# Reshaping a nanobody against an HPr family protein from Labrys

The starting design is a 118-residue nanobody whose CDR2 and CDR3 lie against a mostly helical face of its target, an HPr family phosphocarrier protein from Labrys. Every structure and binding effect described here is a computational prediction, not a measurement.

Target sequence: MLDMDRTLTGKALLTNTIGLHARPSVKLTQLAKRFQSTIRLALEESGPWIDAKSPVKVMRARAPKGSMLYFNVSGPDDEAALAAILALIEDKFGEE

Starting nanobody, numbered sequentially along the chain: EVQLQASGGGLVQPGGSLRLSCAASGITLSKYATSWYRQAPGKQREVVATIFARGRTYYQDSVEGRFTISRDMAKNTVYLQMNSLKPEDTAVYFCNAMTTRDDFGEYWGQGTQVTVSS

This is the structural model for those sequences.
């Protein structure tokens, strides 16, 4: 992608008890799908990057509590998308 | 009716300070992530600072250490204290409240102009 250098970046610490298990992963992917922007997620700042709109790939990451999640967002609604993703994680996926 | 009323903008010299206020009605801000955004002419709107529903804060790298977001729950108001202002901070500032608990939802306030002129 020639425009990856024009992406928004963000990070959030997973503090919910079960981390990125099935239900948090579904909530994350359902929220991400509301936005037109491309949203990518990694467990390391350097990658590998996964599609945050793919429930299978997000669930497969199985990031535990204490993991730092890194996000790259590109698109017309990039600020709203990043803000929403960070807010979901900061609110512990609305579960606790 | 939900309303976010942003105020506190103005003209200030470099190195100066301003305090922005965002008073909310129709929602309880403690249940929302509340952000200050800014938009300079010809640029996309960008997030400046956020206070999340549980109280943690986030700052854009360019303002960290200079700006402080806070809230007064009794007044249902979020503040942005802006210190050491620079010409590149010149923009219209907007407050935004959002939630992801039931479904994604957000509200925007009207903008308040901040001008930092040497």
């Amino acid at each position: 992608m020639l425009d990856m250098d024009r992406t928004l970046t963000g990070k959030a610490l997973l503090t919910n008890t079960i981390g990125l298990h099935a239900r948090p992963s579904v909530k994350l992917t359902q929220l991400a799908k509301r936005f037109q922007s491309t949203i990518r997620l990694a467990l390391e700042e350097s990658g590998p990057w996964i599609d945050a709109k793919s429930p299978v790939k997000v669930m497969r990451a199985r990031a535990p509590k204490g993991s730092m999640l890194y996000f790259n967002v590109s698109g017309p609604d990039d600020e709203a998308a990043l803000a929403a993703i960070l807010a979901l994680i900061e609110d512990k996926f609305g579960e606790e | 009716e939900v309303q976010l009323q942003a105020s506190g903008g103005g003209l200030v010299q470099p190195g100066g300070s301003l305090r922005l206020s965002c008073a909310a009605s129709g929602i309880t801000l403690s249940k929302y992530a509340t952000s200050w955004y800014r938009q300079a002419p010809g640029k996309q709107r960008e997030v400046v600072a956020t206070i999340f529903a549980r109280g943690r804060t986030y700052y854009q790298d360019s303002v960290e250490g200079r700006f402080t977001i806070s809230r007064d729950m009794a007044k249902n108001t979020v503040y942005l204290q802006m210190n050491s202002l620079k010409p590149e901070d010149t923009a219209v500032y907007f407050c935004n409240a959002m939630t992801t608990r039931d479904d994604f939802g957000e509200y925007w306030g009207q903008g308040t102009q901040v001008t930092v002129s040497s």

In CDR2, Phe52 rests on the target's Leu86, Ala87 and Glu90, while Arg54 and Arg56 form salt bridges with its Asp91 and Glu90, respectively. In CDR3, Met98 covers the target's Ala83, Ala84 and Ala87, and Thr100 meets its Leu31 and Leu88. The nanobody's Arg101 pairs with target Asp91, Asp103 pairs with target Arg34, and Phe104 lies against target Leu31, Arg34, Phe35 and Ala84.

Each step makes replacements in the baseline, the best design so far, and is compared with it.

## Step 1: Y58Q

Y58Q scores far above the starting design and becomes the baseline. Tyr58 in CDR2 has no lasting contact with the target, and the smaller, polar glutamine only grazes target Leu86. So faint a contact does not explain the gain.

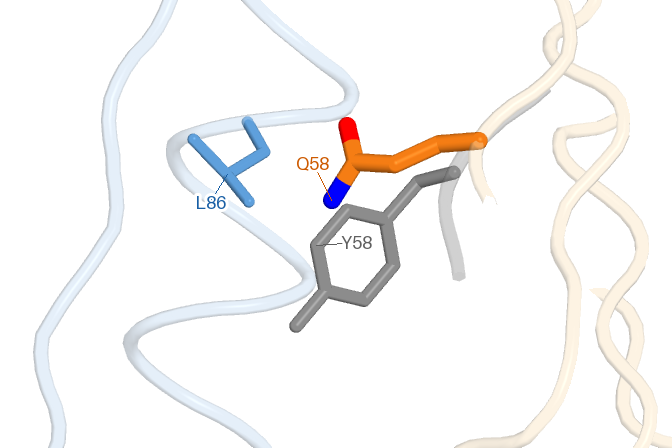
Y58Q near Leu86, with the old side chain in gray, the new one in orange and target residues in blue. Each close-up shows one of several predicted models, with close polar atoms joined by dashes; the text goes by what most predictions agree on, which may be fewer bonds.

## Step 2: R56S/M98V

R56S/M98V is expected to enhance affinity greatly, and both replacements are kept. In CDR2, Ser56 exchanges arginine's packing and salt bridge with target Glu90 for a hydrogen bond. In CDR3, Val98 touches target Ala83, whereas methionine also reached Ala84.

Elsewhere, the nanobody's Gln58 gains a hydrogen bond to the backbone of target Lys11, and Gln44 meets target Arg6. Shorter side chains may let the surfaces settle together, though neither replacement can be credited alone.

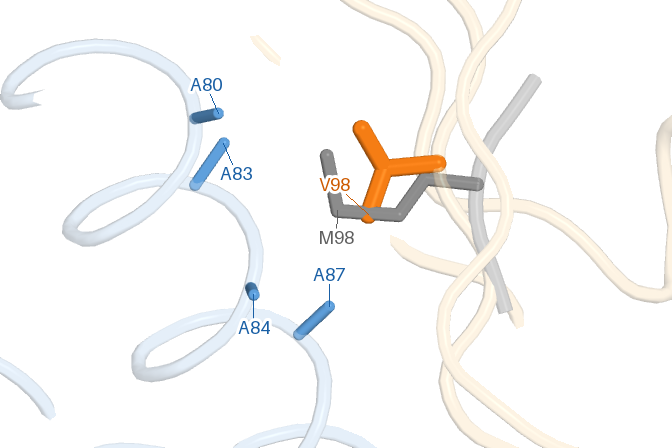
M98V beside target Ala80, Ala83, Ala84 and Ala87.

## Step 3: A33M

The predicted effect of A33M is negative, so the baseline stands. Ala33 in CDR1 only brushes target Ala87, while methionine packs against both Ala83 and Ala87. However, the nanobody's Phe52 loses Ala87, and Arg54 loses a hydrogen bond to the backbone of target Glu96. The added bulk may displace its neighbours.

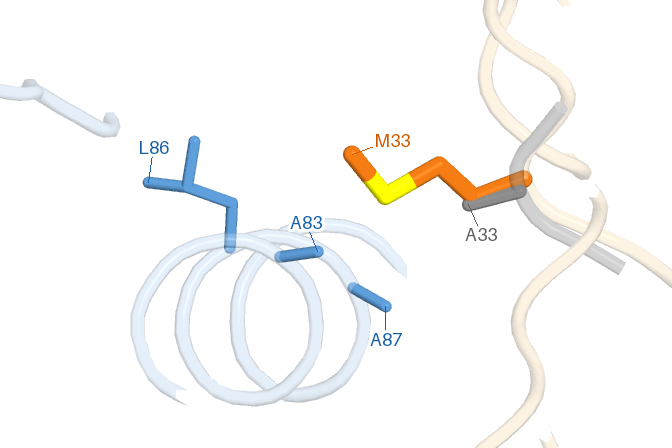
A33M beside target Ala83, Leu86 and Ala87.

## Step 4: R54N/Q58F/D103Q

R54N/Q58F/D103Q scores far below the baseline and is dropped. No reliable binding pose emerges. The replacements remove Arg54's salt bridge to target Asp91, Asp103's salt bridge to target Arg34, and the amide with which Gln58 can bond to the target backbone. Any of these losses could matter.

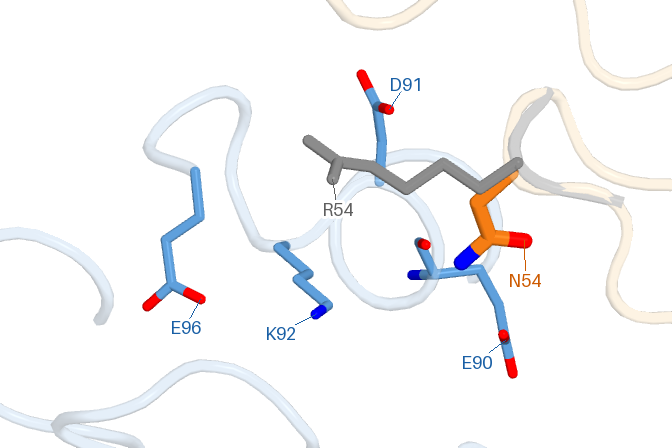
R54N near target Glu90, Asp91, Lys92 and Glu96, with the variant laid onto the earlier design's pose.

## Step 5: T100I/F104L/E106W

T100I/F104L/E106W, all in CDR3, is expected to enhance affinity and becomes the baseline. Ile100 gives up threonine's contact with target Ala84 but offers Leu31 and Leu88 a fully nonpolar partner. Leu104 keeps target Phe35 while releasing Arg34 and Ala84. Glu106 hardly reached target Ala80, whereas tryptophan spreads across Glu79, Ala80 and Ala83.

The nanobody's Val98 also picks up target Ala84, and Gln44 leaves target Arg6. More hydrophobic coverage and one less negative charge near target Glu79 plausibly help, but the individual contributions are unresolved.

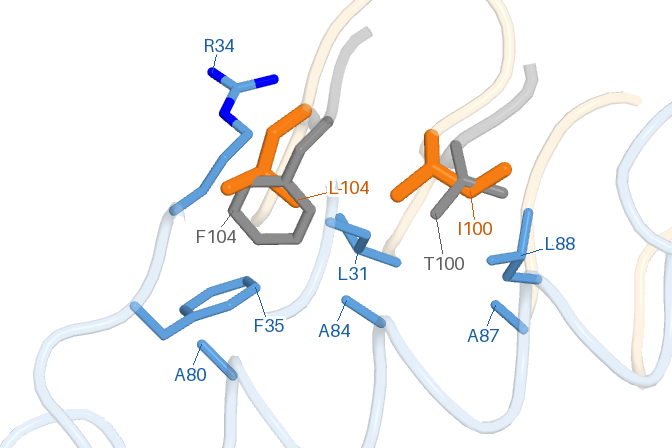
T100I and F104L among target Leu31, Arg34, Phe35, Ala84 and Leu88.

## Step 6: F52S/R54G/R101Y

For F52S/R54G/R101Y, the predicted effect is strongly negative, and the baseline is retained. The complex cannot be modelled with confidence. CDR2 loses its aromatic ring, and both arginines that pair with target Asp91 disappear, so packing and charge complementarity probably suffer together.

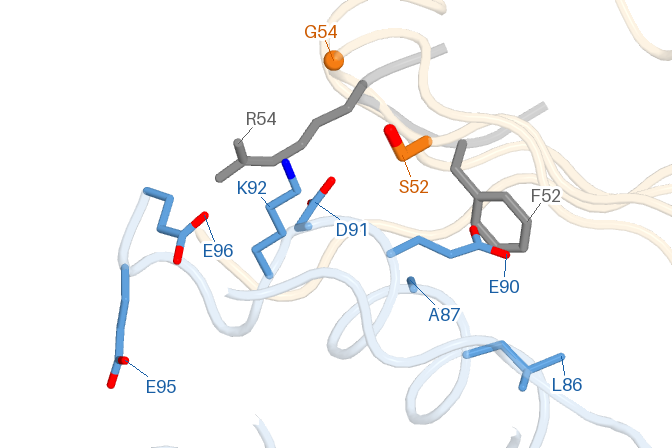
R54G and F52S near target Leu86, Ala87, Glu90, Asp91 and Lys92.

## Step 7: I100H

I100H scores about level with the baseline and is not adopted. In CDR3, histidine leaves target Leu31, keeps Leu88, and adds Ala87 and Asp91, hydrogen-bonding to the latter. The nanobody's Asp103 loses its salt bridge to target Arg34, which bonds instead to the backbone of nanobody Asp102, and Gln44 regains target Arg6. Gains and losses appear to cancel.

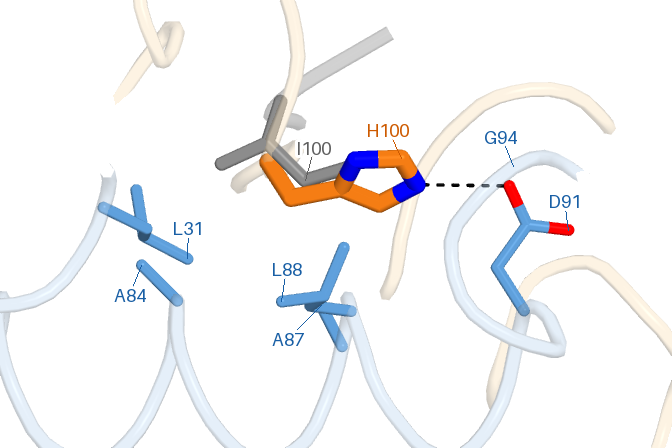
I100H among target Leu31, Ala87, Leu88 and Asp91.

## Step 8: F52V

F52V is expected to reduce affinity sharply and is set aside. No dependable pose is found. Valine is hydrophobic, but probably too short to span target Leu86, Ala87 and Glu90 as this CDR2 phenylalanine does.

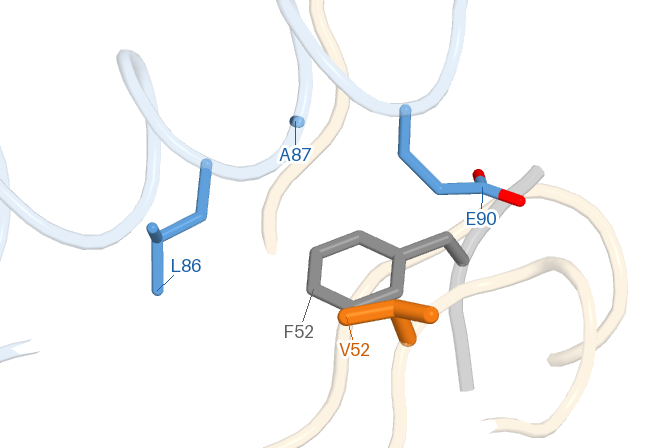
F52V facing target Leu86, Ala87 and Glu90.

## Step 9: A53M/R101K

The predicted effect of A53M/R101K is roughly neutral, leaving the baseline unchanged. Ala53 in CDR2 just skims target Asp91, while methionine lies against Ala87 and Asp91. In CDR3, Lys101 preserves the salt bridge to target Asp91, suggesting that either positive side chain can serve. New contacts from Gln44 to target Arg6 and from Ile100 to target Ala84 bring no net benefit.

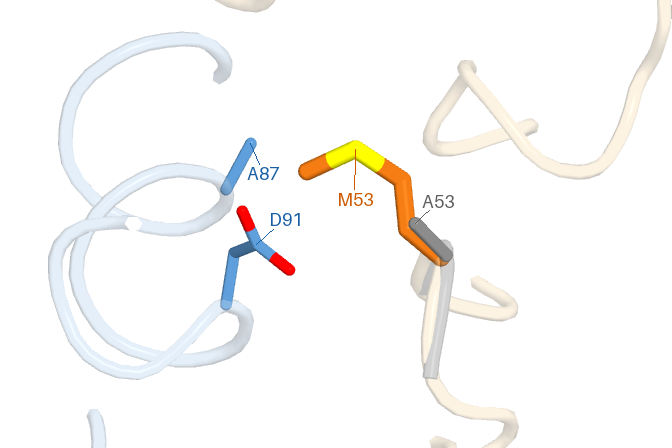
A53M beside target Ala87 and Asp91.

## Step 10: F52W/R101G

F52W/R101G scores well below the baseline, a large setback, and is discarded. Trp52 covers the same target residues as phenylalanine, but Gly101 cannot bridge to target Asp91. The nanobody's Ile100 gains target Ala84 and Ala87, while Gln58 and Asp103 lose their bonds to target Lys11 and Arg34. The larger ring, the missing charge or both may be responsible.

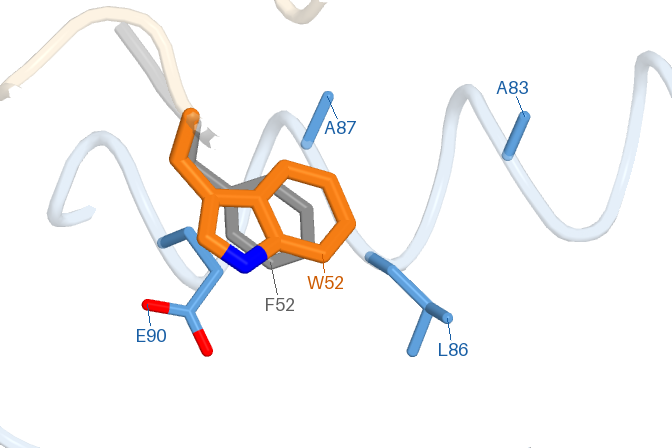
F52W against target Ala83, Leu86, Ala87 and Glu90.

## Step 11: R54E

R54E has a large negative predicted effect and is not kept. Its pose is uncertain. In the baseline, Arg54 of CDR2 packs against target Asp91 and Lys92, engaging Asp91 through both a salt bridge and a backbone hydrogen bond. Although glutamate might suit target Lys92, it probably forfeits those bonds and is repelled by Asp91.

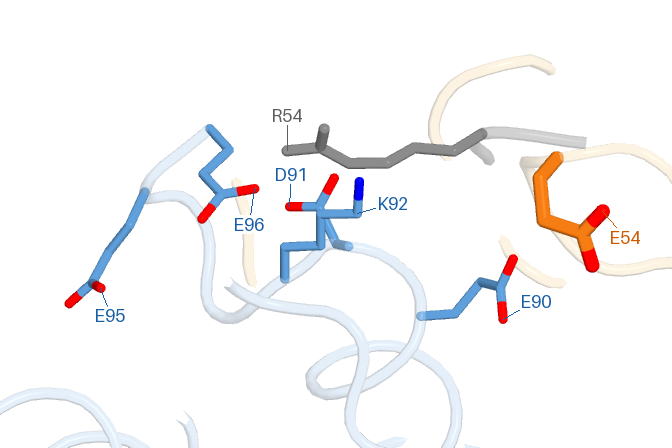
R54E near target Glu90, Asp91, Lys92, Glu95 and Glu96.

## Step 12: F52N

F52N is expected to reduce affinity greatly, so Phe52 stays. The variant has no convincing placement on the target. Small, polar asparagine presumably cannot supply the broad nonpolar face that target Leu86 and Ala87 accommodate.

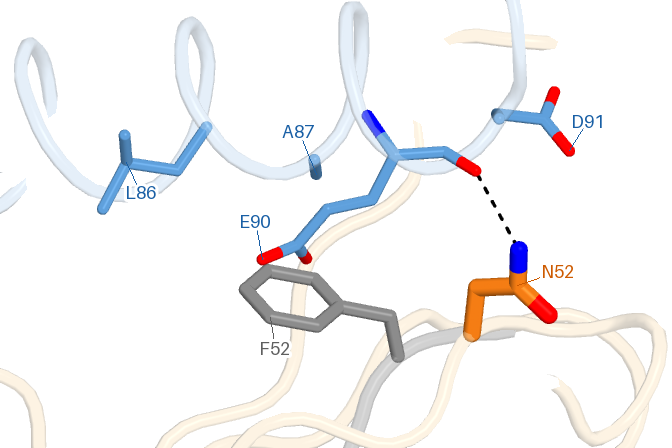
F52N near target Leu86, Ala87, Glu90 and Asp91.

## Step 13: F52Q/I100L/R101N

F52Q/I100L/R101N scores far below the baseline and goes no further. Its binding pose is unresolved. Leu100 is a conservative change opposite target Leu31 and Leu88, but Gln52 removes the ring and Asn101 removes a charge facing target Asp91. Given the single replacements at position 52, losing the ring could be enough.

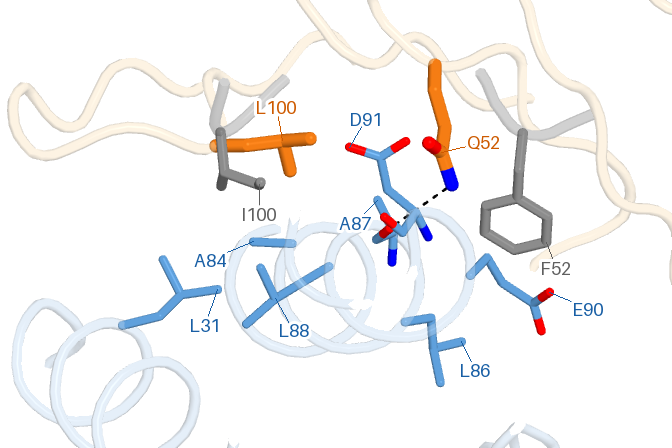
I100L and F52Q near target Leu31, Leu86, Ala87, Leu88 and Glu90.

## Step 14: F52M/R54I/L104Y

The predicted effect of F52M/R54I/L104Y is strongly negative, and the baseline holds. Again, no trustworthy pose appears. In CDR2, flexible methionine replaces a flat ring, and isoleucine cannot pair with target Asp91. These changes obscure whether Tyr104 in CDR3 suits target Phe35.

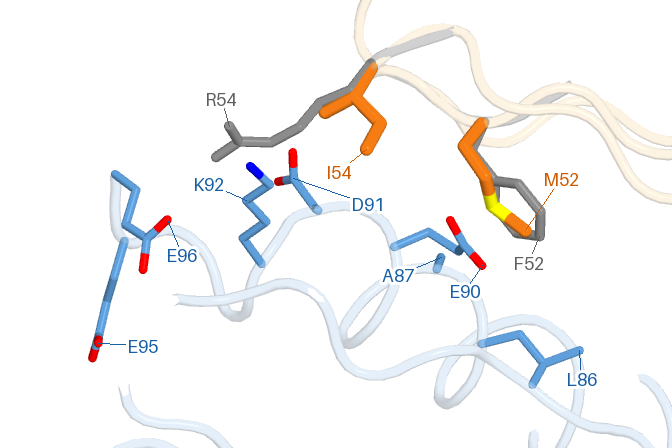
R54I and F52M near target Leu86, Ala87, Glu90 and Asp91, with the variant laid onto the earlier design's pose.

## Step 15: A53I

A53I is expected to leave affinity about the same and is not carried forward. Isoleucine turns a marginal CDR2 contact with target Asp91 into packing. As with methionine here, the bulk seems tolerated, but a nonpolar group may have little to offer a charged partner.

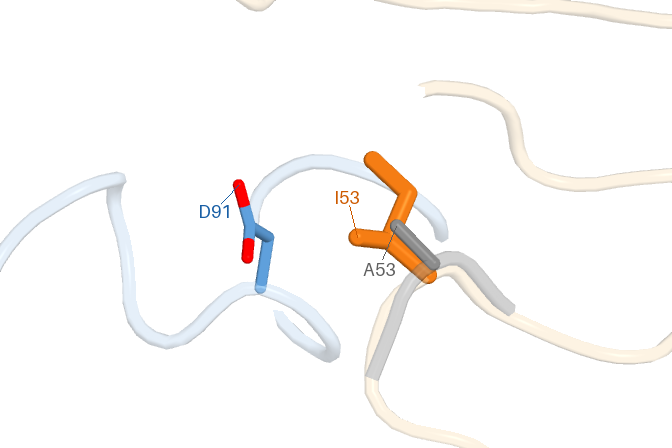
A53I beside target Asp91.

## Step 16: F52W/L104Q

F52W/L104Q is expected to reduce affinity substantially and is dropped. Trp52 again retains target Leu86, Ala87 and Glu90, and Gln44 touches target Arg6, but polar Gln104 in CDR3 loses leucine's contact with target Phe35. That loss may be costly, although tryptophan is common to this step and step 10 and could itself fit poorly.

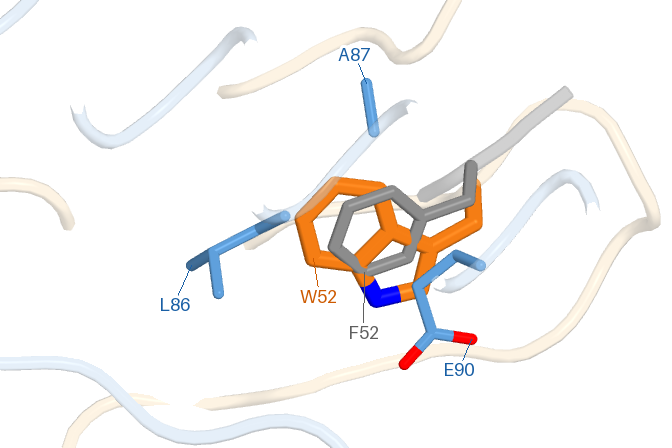
F52W against target Leu86, Ala87 and Glu90.

## Step 17: R54Y/S56L

R54Y/S56L scores far below the baseline, which stays in place. The model cannot position it reliably. Both replacements probably weaken CDR2's hold on the acidic end of the helix: tyrosine has no positive charge for target Asp91, and leucine's side chain cannot hydrogen-bond to target Glu90.

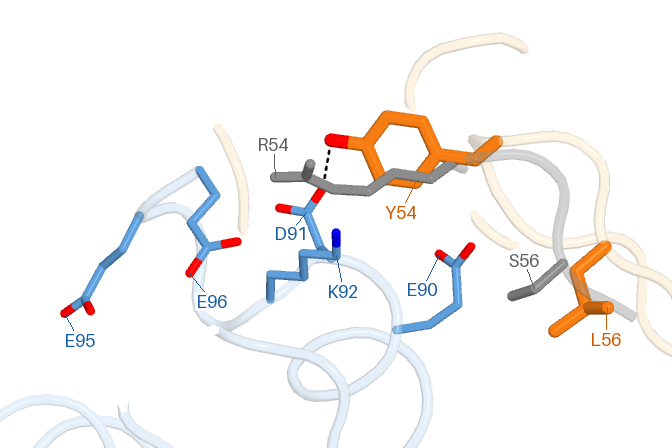
R54Y and S56L near target Glu90, Asp91, Lys92, Glu95 and Glu96.

## The resulting design

The best design comes from step 5 and carries R56S/Y58Q/M98V/T100I/F104L/E106W. It scores far above the start, and its interface is predicted with confidence, including a salt bridge between framework Arg45 and target Glu79.

Final nanobody: EVQLQASGGGLVQPGGSLRLSCAASGITLSKYATSWYRQAPGKQREVVATIFARGSTQYQDSVEGRFTISRDMAKNTVYLQMNSLKPEDTAVYFCNAVTIRDDLGWYWGQGTQVTVSS

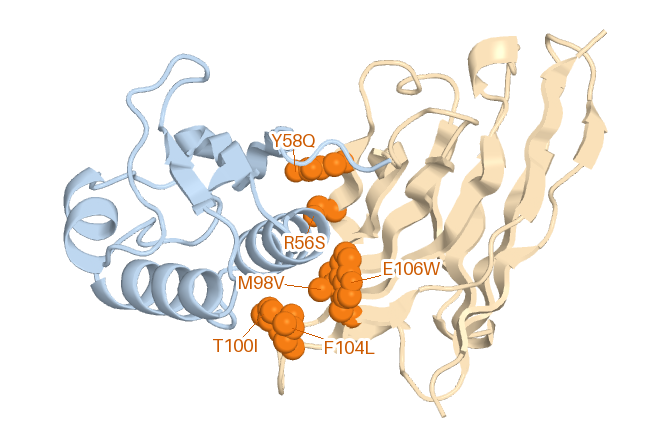
The final complex, with the target in pale blue, the nanobody in pale orange and side chains that differ from the start as orange spheres.

## What this target wants from a binder

The predictions favor nonpolar coverage of the target helix from Glu79 to Asp91, with charged partners at its edges. The clearest preference is for the nanobody's Phe52 over target Leu86 and Ala87. Arg54 and a positive residue at nanobody position 101 suit target Asp91, while Asp103 complements target Arg34. Every variant lacking Phe52 or Arg54 scores far lower, though most carry other replacements too.

In CDR3, the favored design places Val98 on target Ala83 and Ala84, Ile100 on target Leu31 and Leu88, Leu104 on target Phe35, and Trp106 on target Glu79, Ala80 and Ala83. In CDR2, polar Ser56 and Gln58 hydrogen-bond to target Glu90 and the backbone of target Lys11. Of these six replacements, only Y58Q shows its predicted benefit in isolation.

On the nanobody, the predictions argue against a small or polar residue at position 52, a negative charge at 54 and methionine's bulk at 33. Extra contacts alone are not enough: larger side chains at position 53 touch more of the target without improving predicted affinity.